# Protein DPCD minibinder: variant notes

Target, Protein DPCD from Chytriomycetaceae: MISSGQTSLTPTQVIRDGRRIIHAILSDGTEQIEEFDAKTEVLLVRKLRKKSVLGKEGPWHYEVGEEPAKEAHAKKFMDEISEAVGAPQVSRRDTLKAFVFRIRNLPYDTSVYNVTTEGSQIVVRTTNKKYFTRLSITDLDRINYKSLQQSSLSIEHQAETLIITYLKPAEILEKERKERDERKKQQQAEATKSAASSSEKVNKINDECKTQ

Starting design, a 94-residue minibinder and the first template: GLTEEEREERRFQQLKRQVERLAQQLLRKLRRERQRFREQGPQTPQEKRDYRRNRRYLRNAQKLLQFFQQQMRQGRKDLQLLESFIKLMQFMAR

A model of the two together, with the target as the first chain:
């Protein structure tokens, strides 16, 4: 039985280049890769890939972080056009205590940005009516957190970038703490199992050589 | 009922047609604006800025359409890329 919204298999984890990389298959078959800073455990990347029914694996959708330009020619091209015409671009890069969205290429005076909560979304407007968008916090959507709190929301604008910070509710902080603890437990269990398997594999290799 | 594969193909074709329509509309709008500027000449500082923006937008809209056509010829079936084309074309059309 695949659990609701959780992985259907034990996630694998690898530490590479200072990041903890977690690869999981979600209950609906969606592939998820998360990358945490190995020292701070800050989530750097969360990307999802639905299995394409068109005969090819689909592209990655990034919820947190951005697709590296060198790995995606189309992403690089679209970014270059966006910069050339000054189109706003949204990305998400959290801290341990907050969900954080950054909207680049917003050149207007700081005083014109009106950022509010409406139900489960953050709504960004400018008083000059030149920009509007809605932002969803997928972590909160997954737990049906339907009413965002205006008091948790703050903004900063500098260098043509609007930074929107939403403080994580206590239940998300606790959920994330538990998940960090489980990753540490799984890492310890895999290390123990890997050491046992390595001893067993060495014995098998030696046996094969003797029988040749 | 439609299979998941049939639903994705319908969505892909829907978005592809939308990109094609938006590209045609955007290019027609930008070309009409350029022609008016060439006939009437921008006079005010704001009109001169609008003319410079129009030239920039027209050049980049042409590049964007060419890239879209290249991706379609290569058989790329990337719904998120199509949505990005739509958003960017809508931005330039404003």
């Amino acid at each position: 039985m695949i659990s609701s919204g959780q992985t259907s298999l034990t996630p694998t984890q690898v530490i590479r280049d200072g990041r903890r990389i977690i690869h999981a298959i979600l209950s609906d078959g969606t592939e998820q890769i998360e990358e945490f800073d190995a020292k701070t455990e800050v989530l750097l990347v969360r990307k999802l890939r639905k299995k394409s029914v068109l005969g090819k694996e689909g592209p990655w959708h990034y919820e947190v972080g951005e697709e590296p330009a060198k790995e995606a020619h189309a992403k690089k091209f679209m970014d270059e056009i966006s910069e050339a015409v000054g189109a706003p671009q949204v990305s998400r890069r959290d801290t341990l205590k907050a969900f954080v969205f950054r909207i680049r290429n917003l050149p207007y005076d700081t005083s014109v940005y009106n950022v509010t909560t409406e139900g489960s979304q953050i709504v960004v407007r400018t008083t000059n009516k030149k920009y509007f968008t809605r932002l969803s916090i997928t972590d909160l959507d997954r737990i049906n957190y339907k009413s965002l709190q205006q008091s948790s929301l703050s903004i900063e604008h500098q260098a043509e970038t609007l930074i929107i910070t939403y403080l994580k509710p206590a239940e998300i902080l606790e959920k994330e703490r538990k998940e960090r603890d489980e990753r540490k437990k799984q890492q310890q269990a895999e290390a123990t199992k890997s050491a046992a398997s390595s001893s067993e594999k060495v014995n098998k290799i030696n046996d094969e050589c003797k029988t040749q | 009922g439609l299979t998941e594969e049939e639903r994705e193909e319908r969505r892909f074709q829907q978005l592809k047609r939308q990109v094609e329509r938006l590209a045609q509309q955007l290019l027609r709008k930008l070309r009409r604006e350029r022609q008016r500027f060439r006939e009437q000449g921008p006079q005010t500082p704001q009109e001169k800025r609008d003319y410079r923006r129009n030239r920039r937008y027209l050049r980049n809209a042409q590049k964007l359409l060419q890239f879209f056509q290249q991706q379609m010829r290569q058989g790329r079936k990337d719904l998120q890329l199509l949505e990005s084309f739509i958003k960017l074309m809508q931005f330039m059309a404003r």

All structures and binding outcomes here are computed, not measured, so every effect on binding should be read as a model's prediction.

## Glu5→Arg/Glu8→Tyr/Glu9→Ala

With Glu5→Arg/Glu8→Tyr/Glu9→Ala, all on the binder's helix 1, predicted binding is essentially unchanged, and the template stays as it is. Glu5 rests on the target's Val53, and Arg5 does the same. Glu8 covers Val53 and Leu54, as does Tyr8. Glu9 only grazes Leu54, and Ala9 loses even that. Val53 is uncharged, which may be why reversing the charge at position 5 matters so little.

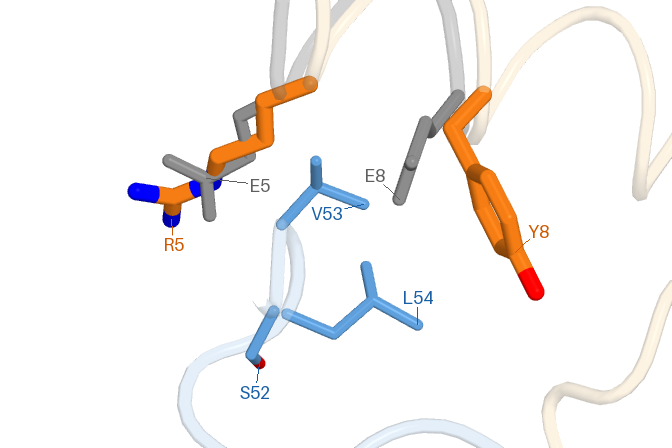
Close-up of Glu5→Arg and Glu8→Tyr near target Ser52, Val53 and Leu54, with the old side chains gray, the new ones orange and the target's residues blue. In every panel, a dashed line is a polar contact in that particular model; the text counts only contacts that most of the models share.

## Leu64→Tyr/Arg76→Met

The Leu64→Tyr/Arg76→Met variant is predicted to impair binding severely, so neither mutation is kept. Leu64, on helix 2, sits against the target's Met78. Tyr64 makes only slight contact with Met78 and Phe77. In the loop before helix 3, Arg76 has a marginal contact with Ala74 that Met76 lacks. Binder Leu88 picks up Met78, while Glu5 loses Val53. Tyrosine is bulkier than leucine and carries a polar hydroxyl, which probably suits this greasy spot less well, though the two mutations are not separated.

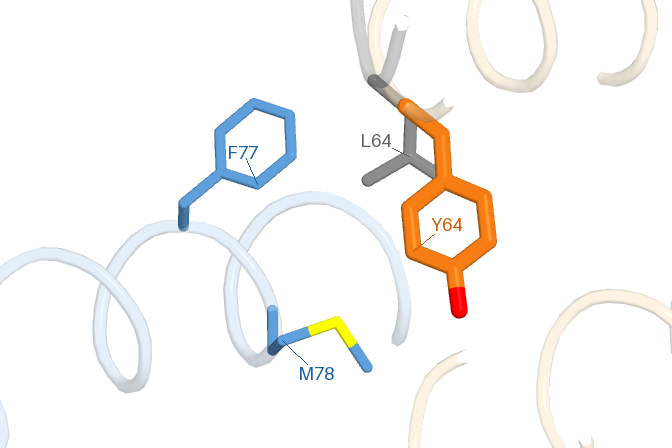
Close-up of Leu64→Tyr with target Phe77 and Met78.

## Tyr57→Arg/Asp78→Glu/Phe91→Val

Tyr57→Arg/Asp78→Glu/Phe91→Val is expected to reduce affinity by a large margin, and the template is retained. On helix 2, Tyr57 packs against the target's Val85 and its side chain hydrogen-bonds to that residue's backbone; Arg57 has no steady contact. On helix 3, Phe91 spans Val85, Gly86, Ala87 and Pro88, whereas Val91 reaches only Ala87. Glu78, in the loop, still touches Pro59 as Asp78 did. The likeliest reason is the loss of two broad aromatic side chains around Val85, but their shares cannot be told apart.

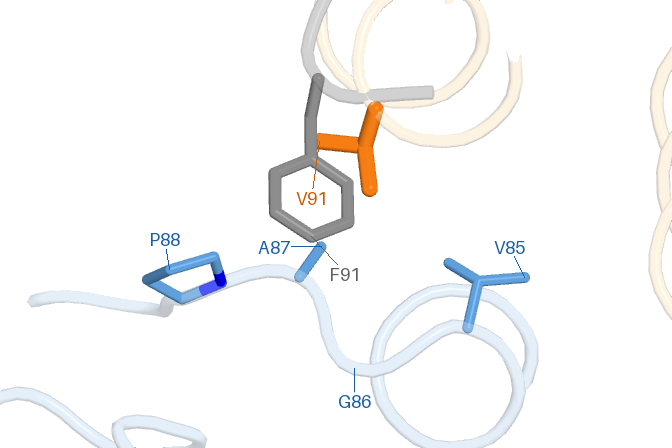
Close-up of Phe91→Val with target Val85, Gly86, Ala87 and Pro88.

## Glu4→Leu/Glu5→Asp/Leu88→Lys

For Glu4→Leu/Glu5→Asp/Leu88→Lys, predicted binding is about the same as the template's, and the template does not change. Leu4 and Asp5, both on helix 1, lose the contacts that Glu4 and Glu5 make with the target's Val53. On helix 3, Leu88 lies on Ile81; Lys88 moves to Met78 and hydrogen-bonds to Ser82. Glu8 trades Leu54 for a salt bridge with the target's Lys50, and Leu81 lets go of Ala74. Lysine has a long greasy stem and a charged tip, so it can plausibly serve both Met78 and Ser82.

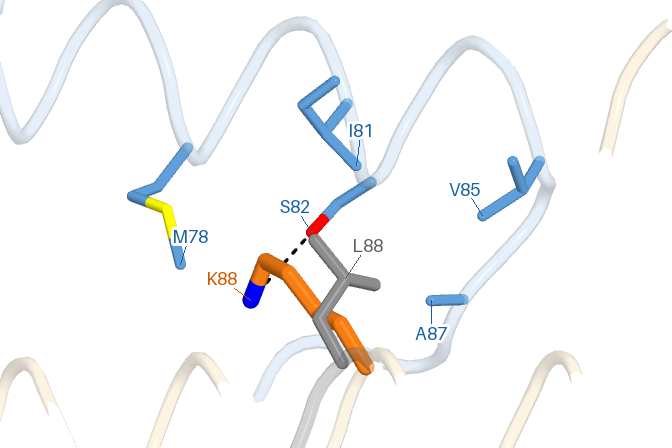
Close-up of Leu88→Lys with target Met78, Ile81, Ser82, Val85 and Ala87.

## Glu9→Met/Leu65→Tyr/Arg76→Glu

The Glu9→Met/Leu65→Tyr/Arg76→Glu variant shows no real change in predicted binding, and its mutations are not carried forward. Met9, on helix 1, now packs against the target's Leu54, which Glu9 only brushes. Position 65 on helix 2 has no steady target contact with either residue. Glu76, in the loop, gives up the faint touch that Arg76 has on Ala74. Methionine is a natural partner for leucine, yet the extra contact brings no visible gain, perhaps because it lies at the margin of the interface.

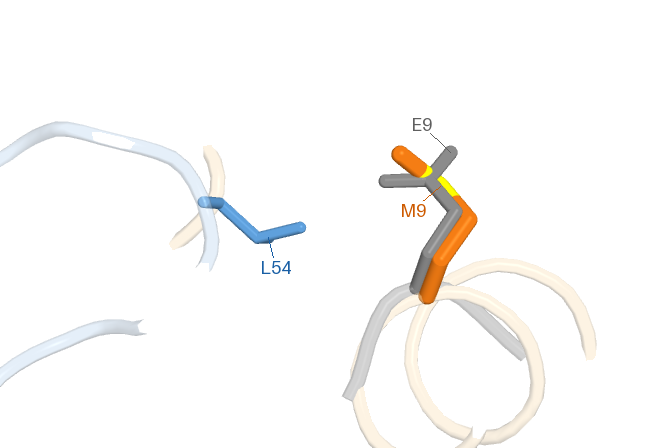
Close-up of Glu9→Met with target Leu54.

## Arg49→Ala/Phe85→Met

Predicted binding is unchanged by Arg49→Ala/Phe85→Met, and the template remains in place. Position 49, on helix 2, touches nothing on the target before or after. Phe85, on helix 3, packs against the target's Met78, and Met85 keeps that contact. Methionine is also large and nonpolar, which probably lets it stand in for phenylalanine here.

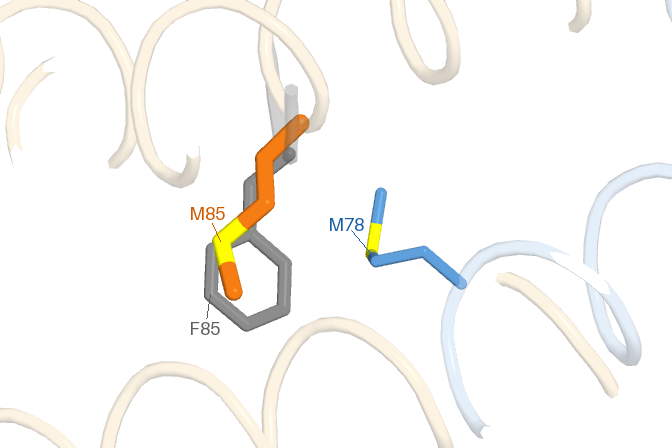
Close-up of Phe85→Met with target Met78.

## Gln80→Phe/Phe91→Trp

Gln80→Phe/Phe91→Trp is predicted to improve binding, and this variant becomes the new template. Both positions are on helix 3. Gln80 and Phe80 alike pack on the target's His61. Trp91 still covers Gly86, Ala87 and Pro88, and in place of Phe91's packing on Val85 its side chain hydrogen-bonds to the Val85 backbone. Tryptophan is a larger aromatic that can also hydrogen-bond, which may explain part of the gain. The mutations came together, so Phe80 may contribute too.

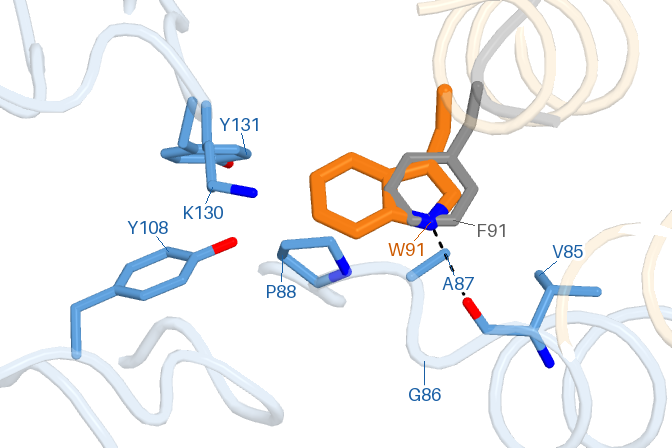
Close-up of Phe91→Trp with target Val85, Gly86, Ala87, Pro88, Tyr108, Lys130 and Tyr131.

## Leu64→Tyr/Gln70→Glu/Phe85→Met

Against the new template, predicted binding is weaker for Leu64→Tyr/Gln70→Glu/Phe85→Met, and none of the three is adopted. On helix 2, Tyr64 keeps Leu64's contact with the target's Met78 and adds Ile81, but neighboring Lys63 loses Ile81. Position 70, also on helix 2, has no steady contact either way, and Met85 on helix 3 still rests on Met78. The bulkier, more polar tyrosine is a reasonable suspect, since Phe85→Met appeared harmless beside Arg49→Ala.

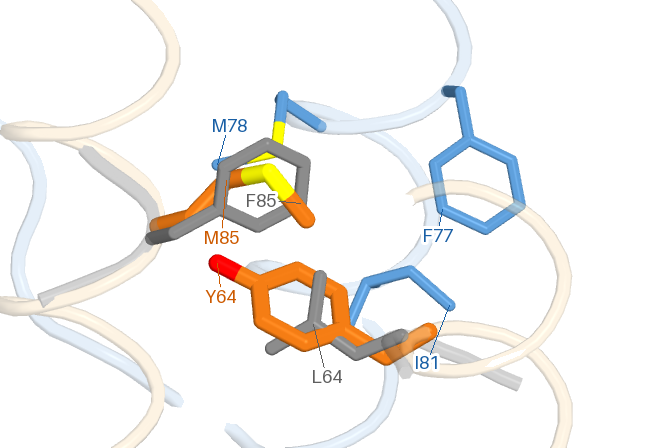
Close-up of Leu64→Tyr and Phe85→Met with target Phe77, Met78 and Ile81.

## Arg52→Ala/Phe85→Met/Trp91→Phe

The Arg52→Ala/Phe85→Met/Trp91→Phe variant is expected to reduce affinity, so the template keeps Arg52, Phe85 and Trp91. Phe91 regains packing on the target's Val85 and still covers Gly86, Ala87 and Pro88, but the hydrogen bond to the Val85 backbone is gone. Position 52 on helix 2 has no steady target contact, and Met85 stays on Met78. Phenylalanine cannot hydrogen-bond through its side chain, which may account for the drop, although the other two mutations are not ruled out.

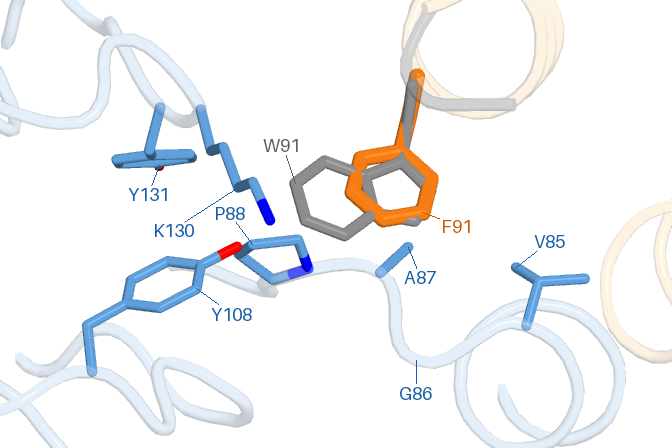
Close-up of Trp91→Phe with target Val85, Gly86, Ala87, Pro88, Tyr108, Lys130 and Tyr131.

## Leu64→Phe/Phe67→Leu

Leu64→Phe/Phe67→Leu, a pair on helix 2, is predicted to impair binding, and the template is unaltered. Phe64 leaves the target's Met78 and barely meets Ile81. Leu67 holds on to Ala74 and Phe77, as Phe67 does, and adds Met78. On helix 3, Leu88 gains Met78 while Leu81 loses it. Phenylalanine is larger than leucine, so position 64 may simply be short of room; the pair does not show which mutation costs more.

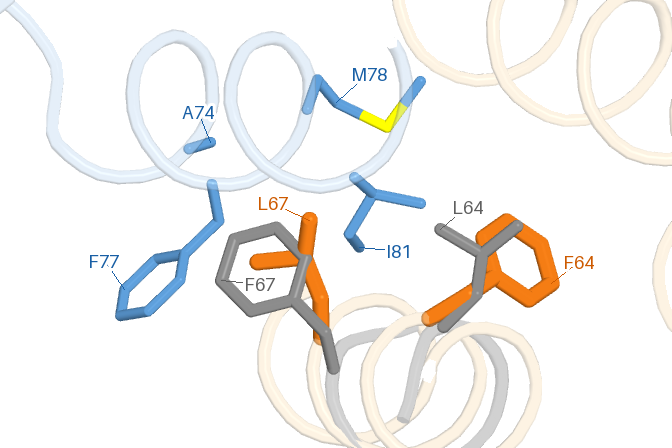
Close-up of Leu64→Phe and Phe67→Leu with target Ala74, Phe77, Met78 and Ile81.

## Leu65→Tyr/Leu79→Glu/Leu88→Ile

Predicted binding is improved by Leu65→Tyr/Leu79→Glu/Leu88→Ile, and the template now carries all three. Neither Tyr65 on helix 2 nor Glu79 on helix 3 steadily touches the target, and the leucines they replace did not either. Ile88, on helix 3, swaps Leu88's packing on the target's Ile81 for light touches on Met78, Ile81, Ser82 and Val85. Glu8 also forms a salt bridge with Lys50. These opposite charges should attract, but the same bridge appeared earlier without a gain, so the contacts leave the improvement largely unexplained.

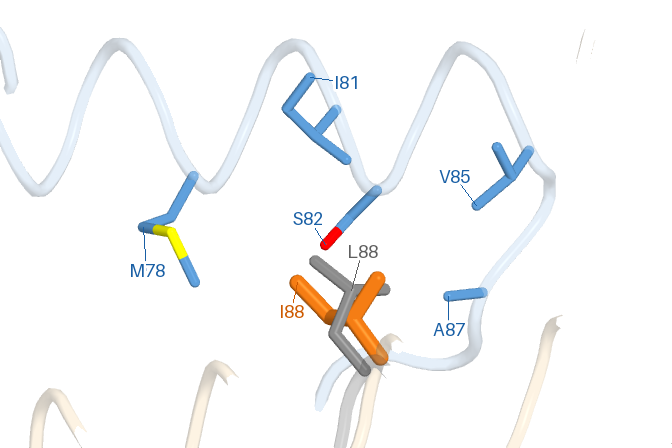
Close-up of Leu88→Ile with target Met78, Ile81, Ser82, Val85 and Ala87.

## Phe80→Gln/Trp91→Phe

Returning two helix 3 positions to their starting residues, Phe80→Gln/Trp91→Phe is predicted to bind more weakly than the template, which stands. Gln80 packs on the target's His61, as Phe80 does, and adds a hydrogen bond to it. Phe91 recovers Val85 packing but loses both the hydrogen bond to the Val85 backbone and the contact with Tyr131. Tryptophan's greater size and its hydrogen bond again look useful, though Phe80 could matter as well.

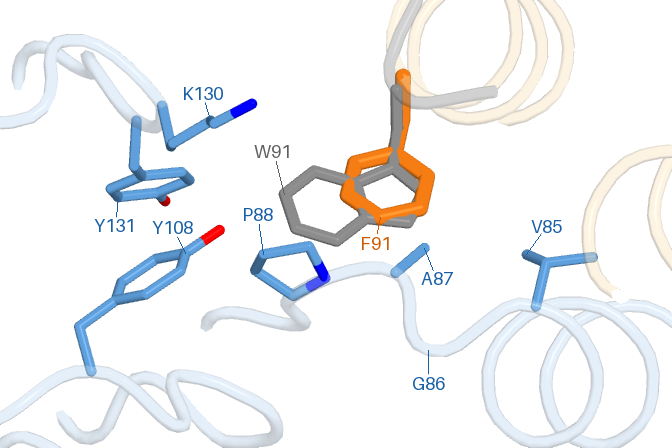
Close-up of Trp91→Phe with target Val85, Gly86, Ala87, Pro88, Tyr108, Lys130 and Tyr131.

## Tyr57→Trp/Asp78→Ser/Leu81→Asn

The Tyr57→Trp/Asp78→Ser/Leu81→Asn variant is expected to lose a great deal of affinity, and it is set aside. The model cannot place this binder reliably on the target, so its new contacts cannot be compared. In the template, Tyr57 on helix 2 engages Val85, Asp78 in the loop meets Pro59, and Leu81 on helix 3 packs on Met78. Asparagine is polar and a poor match for Met78, which may be part of the problem, but any of the three could be responsible.

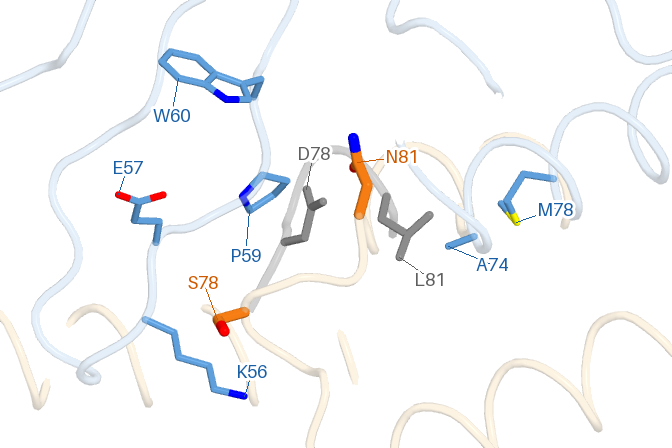
Close-up of Asp78→Ser and Leu81→Asn with target Lys56, Glu57, Pro59, Trp60, Ala74 and Met78.

## Leu64→Tyr/Phe85→Leu/Arg94→Ser

Leu64→Tyr/Phe85→Leu/Arg94→Ser is predicted to weaken binding greatly, leaving the template as before. Tyr64 on helix 2 actually touches more of the target than Leu64, meeting Phe77, Met78 and Ile81. Leu85 on helix 3 keeps Met78. At the C-terminal end, Ser94 drops Arg94's marginal contacts with Lys130 and Tyr131. Contacts alone do not explain so large a loss; tyrosine's bulk at position 64 may strain the fit.

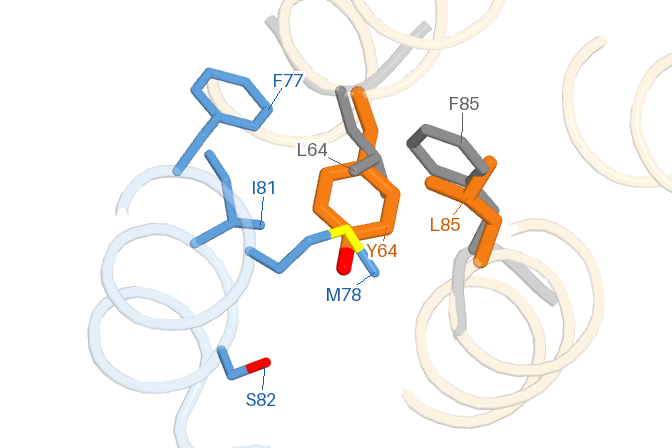
Close-up of Leu64→Tyr and Phe85→Leu with target Phe77, Met78, Ile81 and Ser82.

## Phe37→Gln/Phe85→Met/Arg94→Val

For Phe37→Gln/Phe85→Met/Arg94→Val, predicted binding is stronger, and the variant becomes the template. Position 37 on helix 1 makes no steady target contact. Met85 holds Met78 just as Phe85 does. Arg94 lightly touches the target's Lys130 and Tyr131, while Val94 lightly touches Lys129 and Lys130. Ile88 now packs on Ile81, but Tyr57 loses its hydrogen bond to the Val85 backbone. Removing a positive charge beside two lysines may ease repulsion, although the gain belongs to the set as a whole.

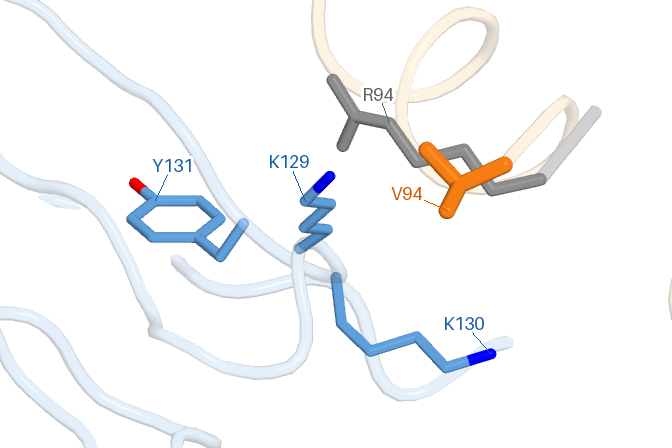
Close-up of Arg94→Val with target Lys129, Lys130 and Tyr131.

## Lys77→Trp/Asp78→Tyr

Lys77→Trp/Asp78→Tyr, in the loop before helix 3, is predicted to impair binding, and the template does not take it up. Lys77 barely reaches the target's Pro59, and Trp77 has no steady contact. Tyr78 covers Gly58 as well as Pro59, where Asp78 meets only Pro59. Phe80 also gains Pro59, and Tyr57 regains its hydrogen bond to the Val85 backbone. The contacts grow overall, so they do not explain the loss.

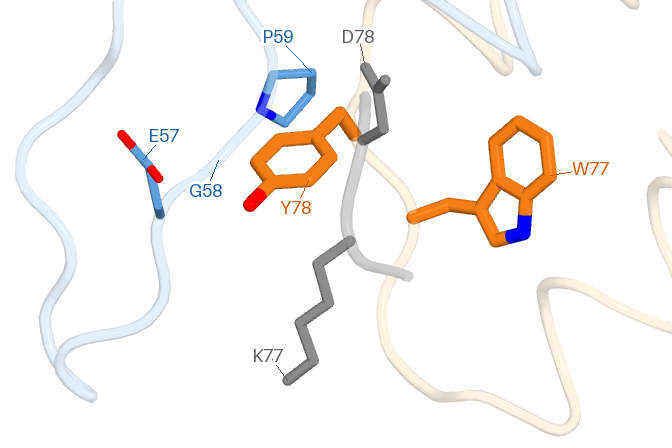
Close-up of Lys77→Trp and Asp78→Tyr with target Glu57, Gly58 and Pro59.

## Phe67→Ile/Asp78→Glu/Phe80→Leu

The Phe67→Ile/Asp78→Glu/Phe80→Leu variant is expected to reduce affinity sharply, and the template is kept. On helix 2, Phe67 packs on the target's Ala74 and Phe77; Ile67 retains only Phe77. Glu78 loses Asp78's contact with Pro59, while Leu80 on helix 3 still meets His61. Leu64 gains Ile81 as Ile88 loses it. Isoleucine is smaller than phenylalanine and probably covers this patch less fully, but the three effects are not isolated.

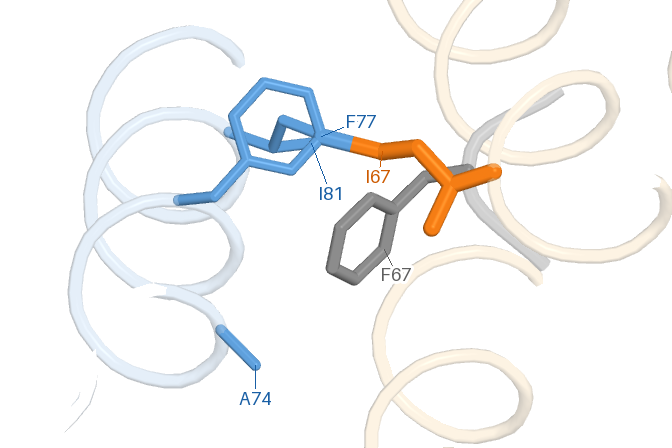
Close-up of Phe67→Ile with target Ala74, Phe77 and Ile81.

## Phe80→Gln/Ile88→Leu

With Phe80→Gln/Ile88→Leu, both on helix 3, predicted binding is reduced, and the template retains Phe80 and Ile88. Gln80 packs on the target's His61 and hydrogen-bonds to it. Leu88 covers Ser82 in addition to Ile81, and Tyr57 recovers its hydrogen bond to the Val85 backbone. More contacts therefore accompany a weaker prediction. One possibility is that a nonpolar aromatic beside His61 is worth more than a polar side chain, but the change at position 88 may matter equally.

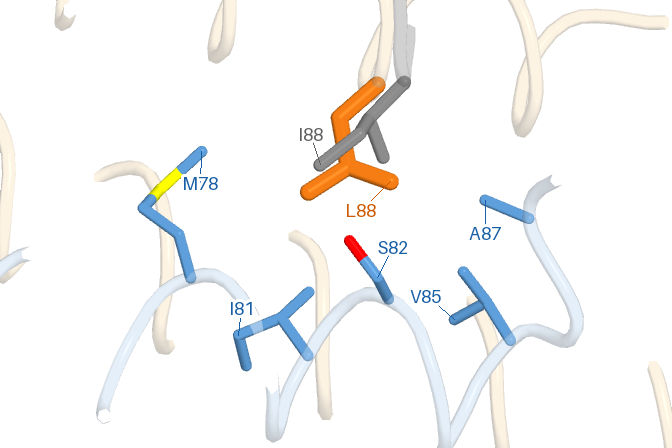
Close-up of Ile88→Leu with target Met78, Ile81, Ser82, Val85 and Ala87.

## Final design

The best design is the template that gained Phe37→Gln/Phe85→Met/Arg94→Val. It is predicted to bind far more strongly than the starting design, and its modelled interface is confident.

Final design: GLTEEEREERRFQQLKRQVERLAQQLLRKLRRERQRQREQGPQTPQEKRDYRRNRRYLRNAQKLYQFFQQQMRQGRKDEFLLESMIKIMQWMAV

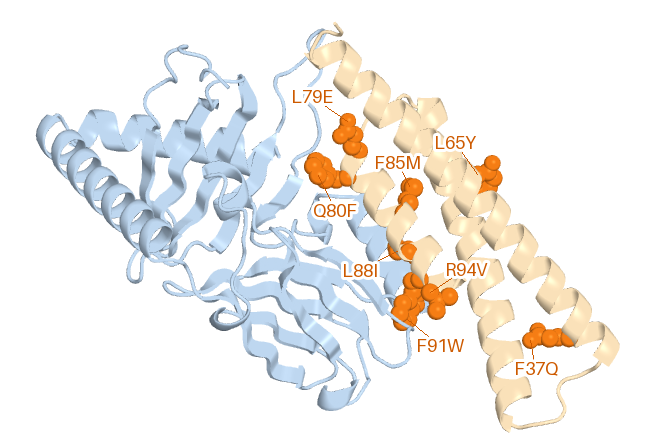
The whole final complex, with the target pale blue, the binder pale orange and the side chains that differ from the start shown as orange spheres.

## What this target wants from a binder

The predictions favor a largely nonpolar face built from helices 2 and 3, set against the target's Ala74–Pro88 stretch. Position 91 has the most consistent record: a large aromatic is favored, tryptophan above phenylalanine, and valine appears only in a variant predicted to be much weaker. Position 64 favors leucine, since every variant with tyrosine or phenylalanine there is predicted to be weaker, always alongside other mutations. Position 67 favors phenylalanine over leucine or isoleucine, with the same caution.

Position 85 needs a nonpolar side chain on Met78, and methionine seems to serve as well as phenylalanine. Position 81 probably needs one too, though asparagine was tried only in company. Phenylalanine at 80 and isoleucine at 88 belong to the best design, but neither was isolated. Tyr57 is best left alone, although its hydrogen bond does not track with predicted affinity. Asp78, against Pro59, also looks worth keeping, as no variant that replaces it does well.

Helix 1 tolerates change at positions 4, 5, 8 and 9, so it offers little leverage. Near Lys129 and Lys130, an uncharged residue such as valine may suit better than arginine. The main things to avoid are extra bulk at 64, a small side chain at 91, and the assumption that a design with more contacts will also be predicted to bind better.